# Antibody substitutions against a Dorea Lar family protein

The target is a Lar family restriction alleviation protein from Dorea: MKYSERLKPCPFCGKKAEFRTNTTGTNGENFKYRFNIRCRNCGMNSSHIYGVEITFRNGDFVIIEDESDKAVEEWNRRAEDGKTD

The starting antibody Fv, numbered sequentially along each chain: VH: EVQLVESGGALVQPGRSLRLSCAASGFTFSNSYMHWVRQAPGKGLEWVSGISQSGRTIGYADSVKGRFTISRDNAKNSLYLQVNSLRAEDTALYYCVKDWGDYSSSDDNEMAFAYWGQGTLVTVSS VL: DIVMTQFPLSLPVTPGEPASISCRSSQSPDLKVELQILDWYLQKPGQSPQLLIYLVSNRYSGVPDRFSGSGSGTDFTLKISRVEAEDVGVYYCMQDLPPYTFGQGTRLEIK

Predicted starting complex, target first:
């Protein structure tokens, strides 16, 4: 199952959401990628921009930080909480 | 103007070694991520190795790990690739590549393989 | 490693006609999120590769606006609205997540 299939429908329009890459970058040593979650239909965005940071150590790929689970959790919680506010 | 000039390619027997060099000019070499990309005759592109501006972060393709060593000398504006234990499948034109960005001060520079040299040919044949 | 699959591998085109090249990425074995970090390169006959498109859809400096990129998820497309003779060469997609990987190339030819 694709990781993106864990996203609940948009809290406003009920259509599918997807990950969107905003920027790529580096601080000269590590690679930083920024992304958010966005509704495919109405364009509603997640409340935050999230990151993945990677590097190489001894030639091997290493994940330093990965906020993807946090992004999914916060998006999915908004679908449940949006009706109470 | 960014210029990248590779040298050191040769015709060699399997198991031998070569040192490839890339002379860089027209930009601040010490602020740039650098790469080697190769292309076997009549074939596609294959990333070989990359090195951060300080030389502290180094990556290799699995096909060359343990046999190839990338290095740089920022005082000489030079990038190197030591290619050891050469095999027939290492036969290729080796390109020196500068990443697009200047990484002196910003986390948000775009990355892309924007500048390529003309390549240096390594031929491994019995 | 992320595998990039291009199609078609050979693309004969009449001058003035549109062209479309597709690229599909596998999922990263190391990352959960599908980052859309895809570049397109053109290698003209006898030349080094040149950057056309970065981050899916952005034209690099000096690239004509007849070239456009699009895509989402794992599916990406390079379009040329009207092919010119100077567009002949091999087109490569590349995923820009280390370790970097290229597609097999699409040879665009004038028929």
């Amino acid at each position: 199952m694709k990781y993106s299939e864990r996203l609940k429908p948009c809290p406003f329009c009920g259509k599918k959401a997807e990950f969107r890459t905003n920027t790529t970058g580096t601080n000269g040593e590590n690679f930083k990628y920024r992304f958010n979650i966005r509704c495919r239909n109405c364009g509603m965005n997640s409340s935050h921009i999230y990151g993945v940071e990677i590097t190489f150590r001894n030639g091997d790929f290493v994940i330093i930080e990965d906020e993807s689970d946090k992004a999914v959790e916060e998006w999915n919680r908004r679908a449940e909480d949006g009706k109470t506010d | 103007e960014v210029q990248l000039v590779e040298s050191g390619g040769a015709l060699v027997q399997p198991g031998r070694s070569l040192r490839l060099s890339c002379a860089a000019s027209g930009f601040t070499f010490s602020n740039s991520y650098m790469h080697w990309v190769r292309q076997a005759p009549g074939k596609g592109l294959e990333w070989v190795s990359g090195i951060s501006q300080s030389g502290r972060t180094i990556g290799y393709a699995d096909s060359v790990k343990g046999r190839f060593t990338i290095s740089r000398d920022n005082a000489k504006n030079s990038l190197y690739l030591q290619v050891n234990s050469l095999r027939a499948e290492d036969t290729a034109l080796y390109y020196c590549v500068k990443d697009w960005g200047d990484y002196s001060s910003s986390d948000d520079n775009e990355m892309a393989f924007a500048y390529w040299g003309q390549g240096t040919l390594v031929t491994v044949s019995s | 490693d992320i595998v990039m699959t291009q199609f078609p591998l050979s693309l004969p085109v009449t001058p003035g006609e549109p062209a479309s090249i597709s690229c599909r990425s596998s999922q990263s074995p190391d990352l959960k999120v599908e980052l859309q970090i895809l570049d397109w390169y053109l290698q003209k006959p006898g030349q080094s590769p040149q950057l056309l498109i970065y981050l899916v859809s952005n034209r690099y400096s000096g690239v004509p606006d007849r070239f456009s990129g699009s895509g989402s998820g794992t599916d990406f497309t390079l379009k040329i609205s009207r092919v010119e003779a100077e567009d002949v060469g091999v087109y490569y997609c590349m995923q820009d997540l280390p370790p970097y990987t290229f597609g097999q190339g699409t040879r665009l030819e004038i028929k």

All structures and binding outcomes here come from computer prediction, not measurement.

## CDR-H2 and the third loops

Q: What do heavy-chain R56S and D99E do to the starting design?

A: They are predicted to be tolerated, and the start remains the running best. In CDR-H2, Arg56 rests against target Glu29, while the shorter serine hydrogen-bonds to it, so one contact may replace another. Heavy-chain Asp99 has no lasting contact, and glutamate only grazes target Thr26.

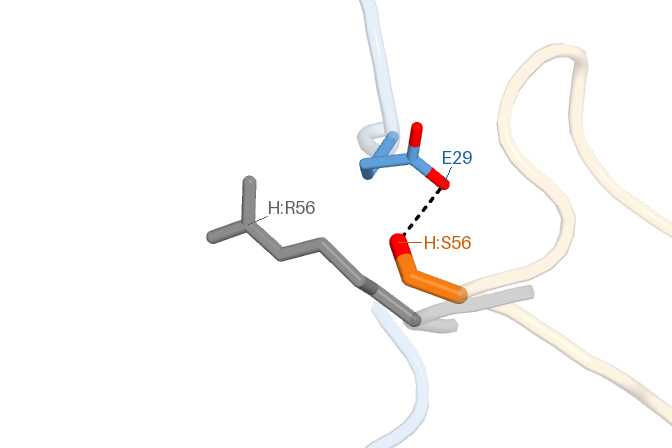
Heavy-chain R56S beside target Glu29, with the old side chain gray, the new one orange and target residues blue. Each close-up shows one of several predicted models, with close polar atoms joined by dashes; the description keeps to bonds found in a majority of the models.

Q: How does light-chain L97T fare?

A: By the model, binding is about as likely, so it is not kept. Leu97 in CDR-L3 touches target Tyr33 and Ile54; the smaller threonine reaches only Tyr33. New CDR-L1 hydrogen bonds to target Ser4 and Thr21 may offset the lost packing.

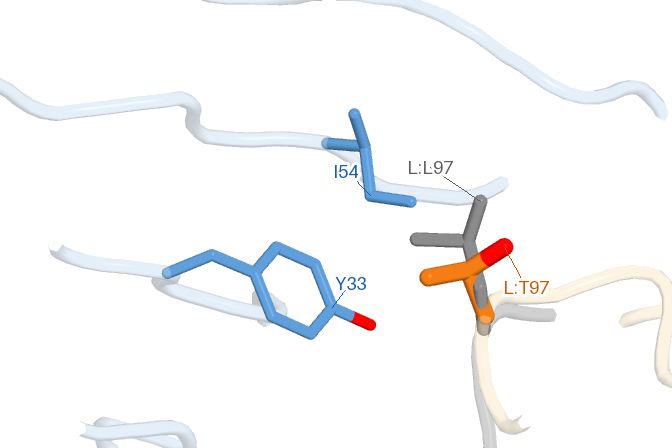
Light-chain L97T with target Tyr33 and Ile54.

Q: What about heavy-chain S54A with light-chain D96E?

A: The pair is predicted to be neutral and is left behind. Alanine lacks the hydroxyl through which CDR-H2 Ser54 bonds to target Glu29. In CDR-L3, Asp96 only brushes target Tyr33, whereas the longer glutamate hydrogen-bonds to target Thr24 and, through its backbone, to Tyr33. Loss and gain may cancel.

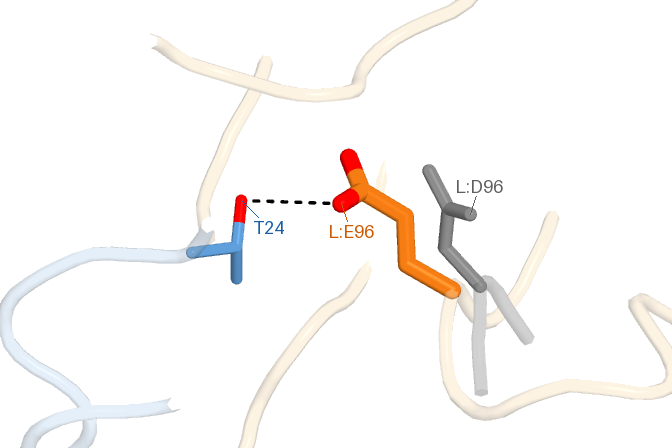
Light-chain D96E with target Thr24.

Q: Do heavy-chain Y103F and light-chain E34D change anything?

A: The model finds little difference, and the start stays. Either ring at CDR-H3 position 103 lies against target Thr26, suggesting that the hydroxyl is dispensable. In CDR-L1, shortening Glu34 removes only faint contacts with target Lys2 and Thr21.

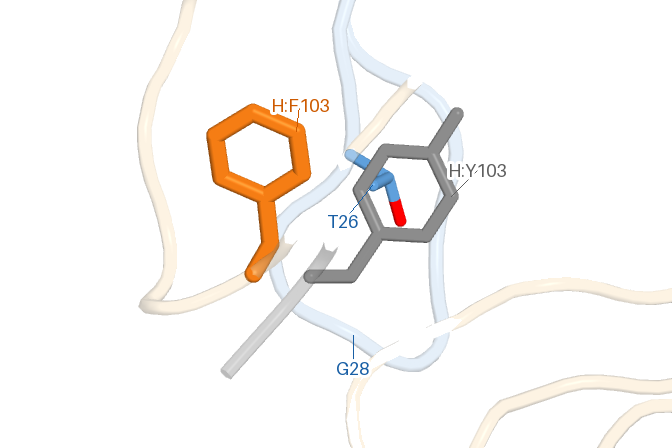
Heavy-chain Y103F with target Thr26 and Gly28.

## Around target Glu29 and Phe31

Q: What follows from heavy-chain Q53W and light-chain Q27Y?

A: This variant is more likely to bind, by the model, and becomes the running best. In CDR-H2, Gln53 touches only target Gly28; tryptophan, with its broad ring and NH donor, also covers Glu29 and hydrogen-bonds to it. In CDR-L1, Gln27 skims target Lys2 and tyrosine makes no stable contact. Tryptophan looks the likelier contributor, but neither substitution is tested alone.

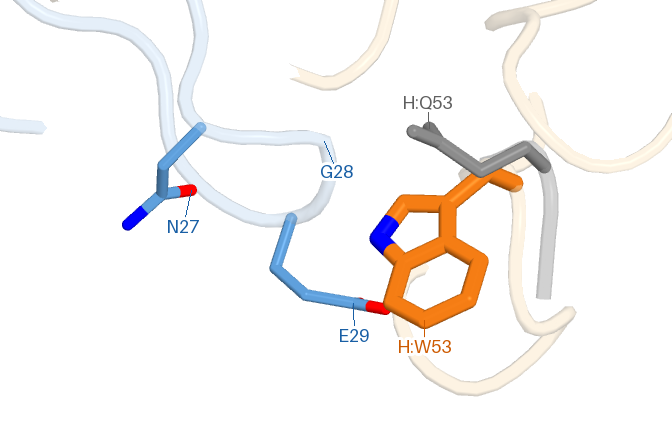
Heavy-chain Q53W with target Asn27, Gly28 and Glu29.

Q: How do heavy-chain S54G and light-chain I37L compare with that design?

A: They are predicted to be damaging and are dropped. Glycine gives up Ser54's hydrogen bond to target Glu29. In CDR-L1, leucine keeps Ile37's contact with target Tyr33 but loses Thr24. Since the alanine variant lost the same bond without penalty, glycine's flexibility or leucine's different branching may matter here.

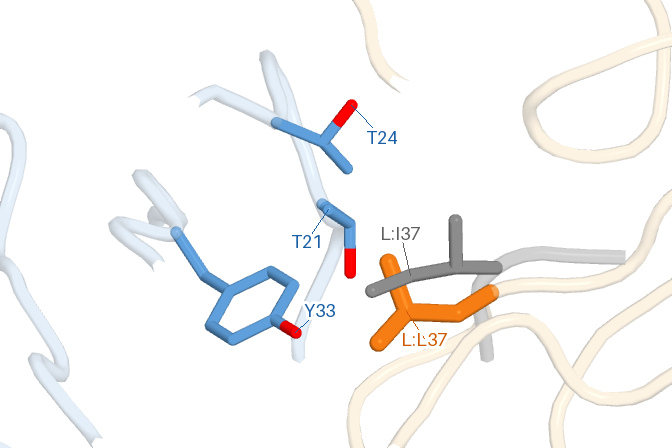
Light-chain I37L with target Thr21, Thr24 and Tyr33.

Q: What happens with heavy-chain Y33K and D102E?

A: The model makes binding less likely, so neither is retained. Lysine in CDR-H1 still meets target Phe31, as tyrosine does, but brings a charge to a nonpolar contact, which may be costly. Both acids at CDR-H3 position 102 merely graze target Thr26. Light-chain Glu34 also loses its bonds to the backbone of target Tyr3 and Ser4.

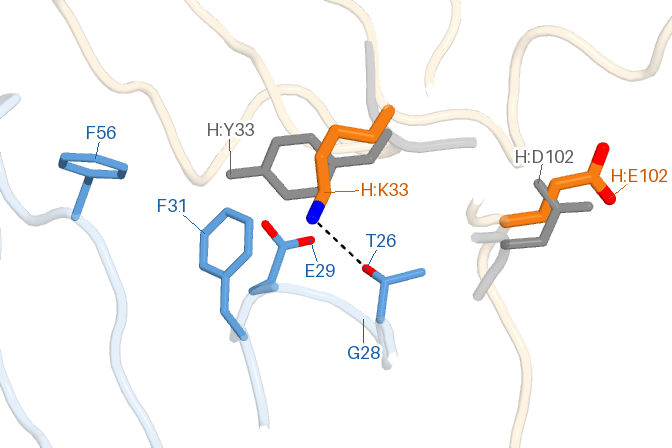
Heavy-chain Y33K and D102E with target Thr26, Gly28, Glu29, Phe31 and Phe56.

Q: What is the effect of heavy-chain S52M?

A: It is predicted to be advantageous and joins the running best. Ser52 in CDR-H2 hydrogen-bonds to target Glu29. Methionine gives up that bond but lies against both Glu29 and Phe31, while the backbone of neighboring Ser54 gains a bond to Glu29. A long, flexible, nonpolar side chain plausibly suits the phenylalanine ring.

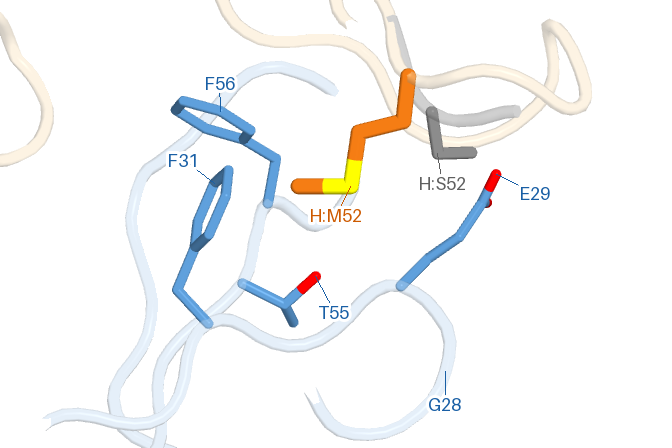
Heavy-chain S52M with target Gly28, Glu29, Phe31, Thr55 and Phe56.

## CDR-L1 and CDR-H2

Q: What does light-chain E34D do alone?

A: It is tolerated in the prediction, though not adopted. Glu34 now touches target Lys2 and hydrogen-bonds to Ser4; the shorter aspartate loses both and just brushes Thr21. These contacts near the target's N terminus seem to contribute little.

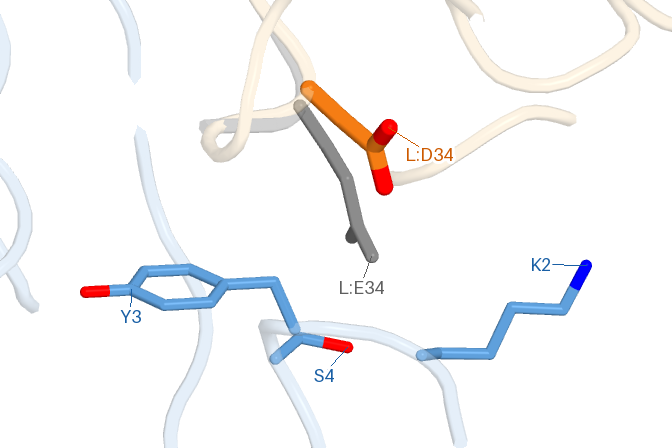
Light-chain E34D with target Lys2, Tyr3 and Ser4.

Q: And light-chain E34D together with heavy-chain M52S?

A: This variant is less likely to bind, by the model, and is discarded. Aspartate again loses target Lys2 and Ser4. Serine regains its hydrogen bond to target Glu29 but cannot reach Phe31. Because E34D alone is neutral, the decline points to removing methionine.

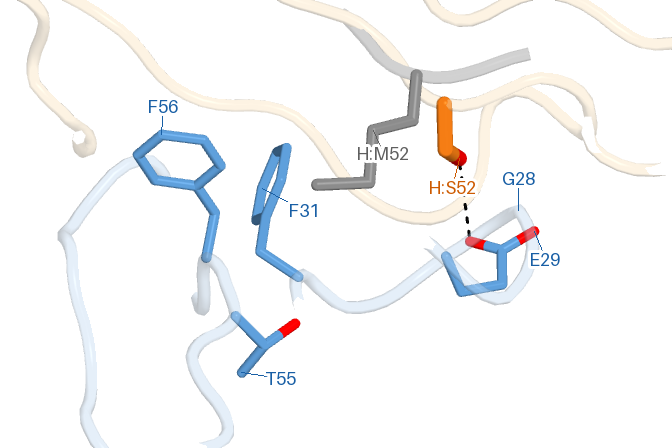
Heavy-chain M52S with target Gly28, Glu29, Phe31, Thr55 and Phe56.

## CDR-H1 and CDR-H3

Q: How does the design respond to heavy-chain Y33V?

A: Predicted binding holds level, and the running best stands. Valine loses tyrosine's contact with target Phe31, while heavy-chain Trp53 picks up target Gly28 and light-chain Pro99 picks up Phe61. An aromatic ring thus appears optional here, perhaps because heavy-chain Met52 also covers Phe31.

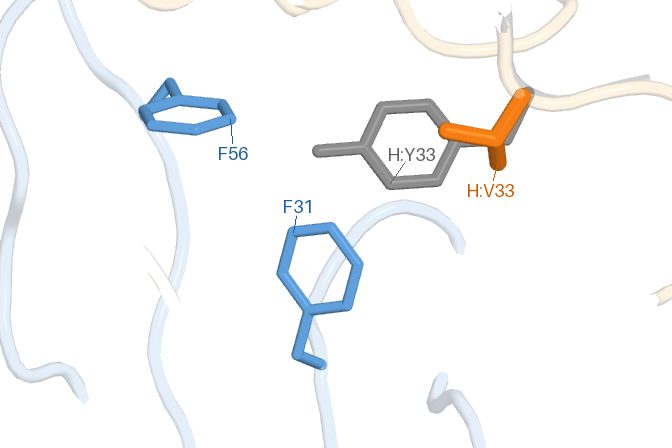
Heavy-chain Y33V with target Phe31 and Phe56.

Q: What comes of heavy-chain S106A?

A: The model treats it as neutral, and it is not carried forward. Ser106 in CDR-H3 touches target Asn27 and hydrogen-bonds to the Gly28 backbone. Alanine does neither, so those contacts appear expendable.

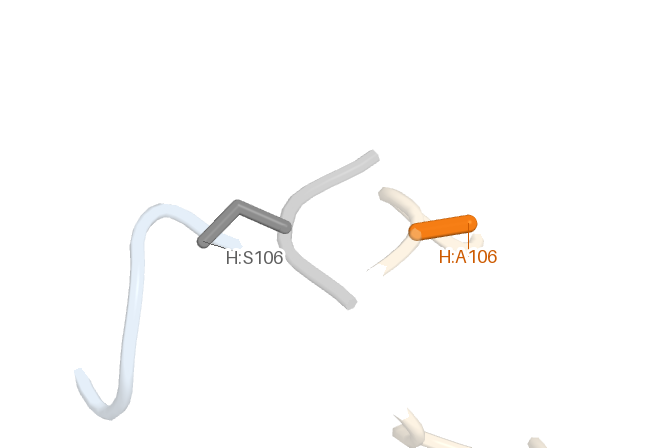
Heavy-chain S106A, with the old binder overlaid on the new pose and no target residue near enough to draw.

Q: What about heavy-chain Y33D with S106D?

A: The pair is predicted to be severely damaging and is rejected. Asp33 loses target Phe31 and only skims Thr26, while Asp106 loses serine's contacts. Heavy-chain Trp53 and Ser54 also lose hydrogen bonds to target Glu29. Added negative charge near this acidic loop may disturb its fit, though the two aspartates' effects cannot be separated.

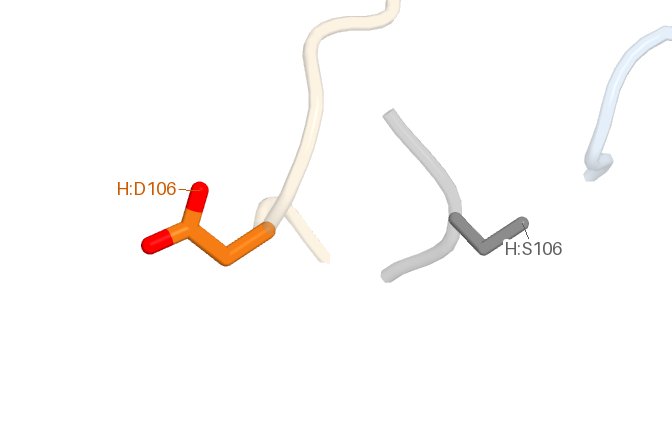
Heavy-chain S106D, with the old binder superimposed on the new pose and no target residue within drawing range.

Q: Do heavy-chain Y33F and light-chain E34D make a difference?

A: Binding is about as likely as before, by the model, and neither is kept. Phenylalanine preserves the contact with target Phe31, suggesting that tyrosine's hydroxyl is unnecessary. Aspartate once more gives up target Lys2 and Ser4.

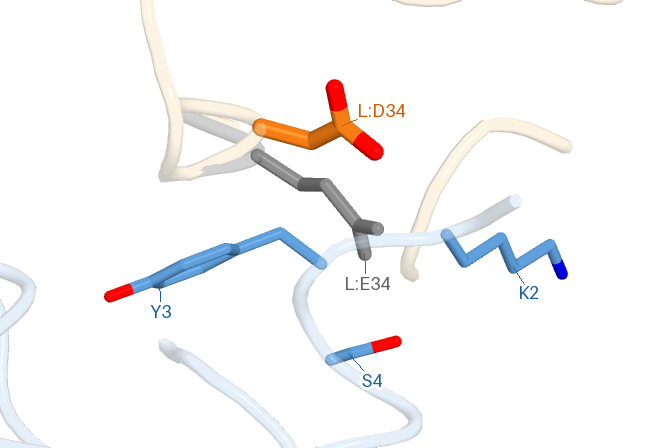
Light-chain E34D with target Lys2, Tyr3 and Ser4.

Q: How does heavy-chain N109Y perform?

A: It is predicted to be tolerated, without displacing the running best. Both residues bond to target Thr24 through their backbone, which needs no particular side chain. The ring adds contacts with target Gly25, Thr26 and Phe31, but heavy-chain Tyr103, Ser106 and Asp108 lose contacts, possibly cancelling the gain.

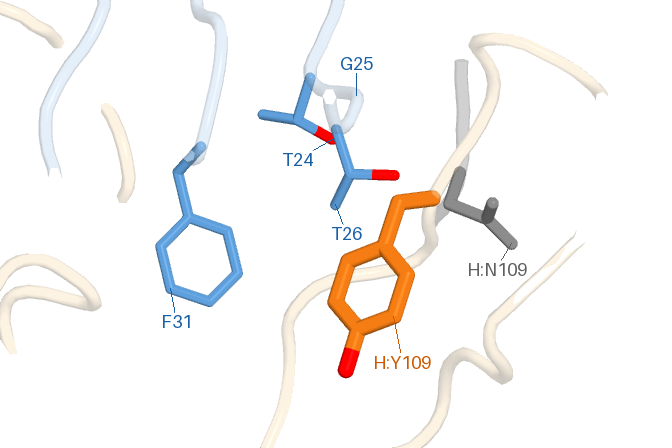
Heavy-chain N109Y with target Thr24, Gly25, Thr26 and Phe31.

Q: What do heavy-chain Y33N and S54N do?

A: They make binding far less likely, by the model, and are set aside. Asn33 loses target Phe31 and only brushes Gly28. Asn54 still hydrogen-bonds to target Glu29 but lacks serine's additional backbone bond, and heavy-chain Met52 and Trp53 lose contacts with Glu29. A polar residue at 33, extra bulk at 54, or both may unsettle this region.

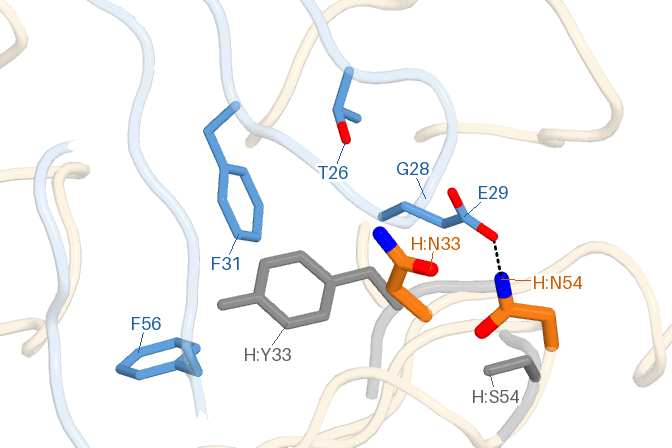
Heavy-chain S54N and Y33N with target Thr26, Gly28, Glu29, Phe31 and Phe56.

## The third loops and CDR-H2

Q: What results from heavy-chain S106V with light-chain L97F?

A: The pair is predicted to be advantageous and gives the new running best. Valine trades serine's contacts with target Asn27 and Gly28 for a glancing one with Thr26, and heavy-chain Ser105 gains backbone hydrogen bonds to Thr26. Light-chain Phe97 meets target Tyr33, as leucine does. A repositioned CDR-H3 or ring-to-ring packing could explain the gain; neither substitution is isolated.

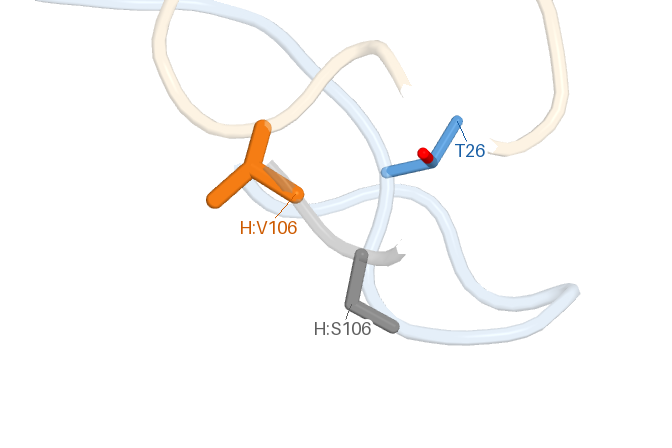
Heavy-chain S106V with target Thr26, the old binder overlaid on the new pose.

Q: What does heavy-chain I58S do?

A: The model finds it highly damaging, so isoleucine stays. Ile58 in CDR-H2 makes a backbone-to-backbone hydrogen bond with target Gly59. Serine loses this and touches target Phe56 instead, while heavy-chain Trp47 loses Phe56 and Trp53 loses Thr26. Serine has the same backbone groups, so isoleucine's branched side chain probably helps hold them in position.

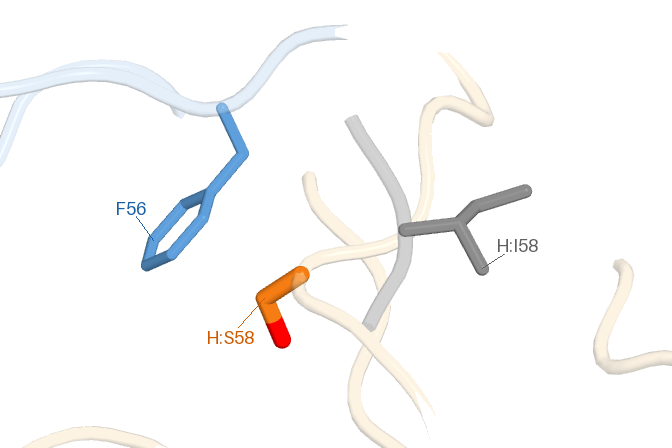
Heavy-chain I58S with target Phe56, the old binder superimposed on the new pose.

## The whole interface

The overall best carries heavy-chain S52M, Q53W and S106V with light-chain Q27Y and L97F. By the model, it is far more likely to bind than the start, and its interface is predicted with confidence.

Its sequence is: VH: EVQLVESGGALVQPGRSLRLSCAASGFTFSNSYMHWVRQAPGKGLEWVSGIMWSGRTIGYADSVKGRFTISRDNAKNSLYLQVNSLRAEDTALYYCVKDWGDYSSVDDNEMAFAYWGQGTLVTVSS VL: DIVMTQFPLSLPVTPGEPASISCRSSYSPDLKVELQILDWYLQKPGQSPQLLIYLVSNRYSGVPDRFSGSGSGTDFTLKISRVEAEDVGVYYCMQDFPPYTFGQGTRLEIK

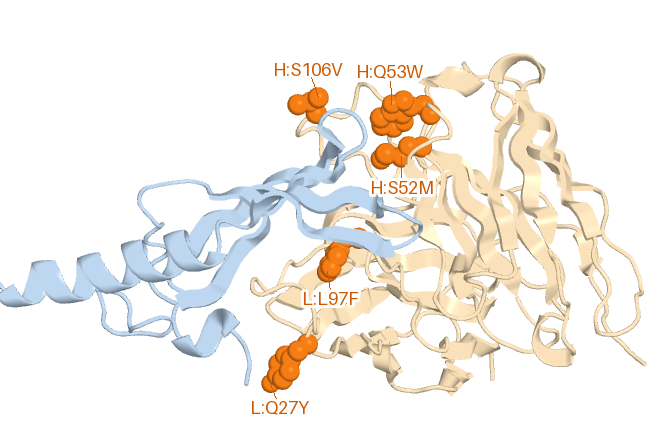
The final complex, target pale blue and binder pale orange, with side chains that differ from the start as orange spheres.

The predictions favor a CDR-H2 that surrounds target Glu29 with both packing and hydrogen bonds. On the heavy chain, that means long, nonpolar Met52 reaching target Phe31, and donors at Trp53, Ser54 and Thr57. Branched Ile58 seems to support backbone pairing with target Gly59. Heavy-chain position 33 accepts tyrosine, phenylalanine or valine, and CDR-H3 follows target Thr23 to Thr26, largely through backbone bonds.

On the light chain, the modelled interface uses hydrophobic side chains: Val33 against target Phe19 and Phe35; Leu35, Ile37 and Phe97 against target Tyr33; and Pro98 against target Phe31, Ile54, Phe56 and Phe61. Salt bridges join light-chain Lys32 to target Asp69 and heavy-chain Lys65 to target Asp60. Most of these positions are untested by substitution.

The predictions argue against serine at heavy-chain 52 or 58. With less certainty, since these come in paired substitutions, they disfavor lysine, aspartate or asparagine at heavy-chain 33, glycine or asparagine at 54, aspartate at 106, and leucine at light-chain 37. Above all, they favor preserving the fit around target Glu29, which is disturbed in every large predicted decline.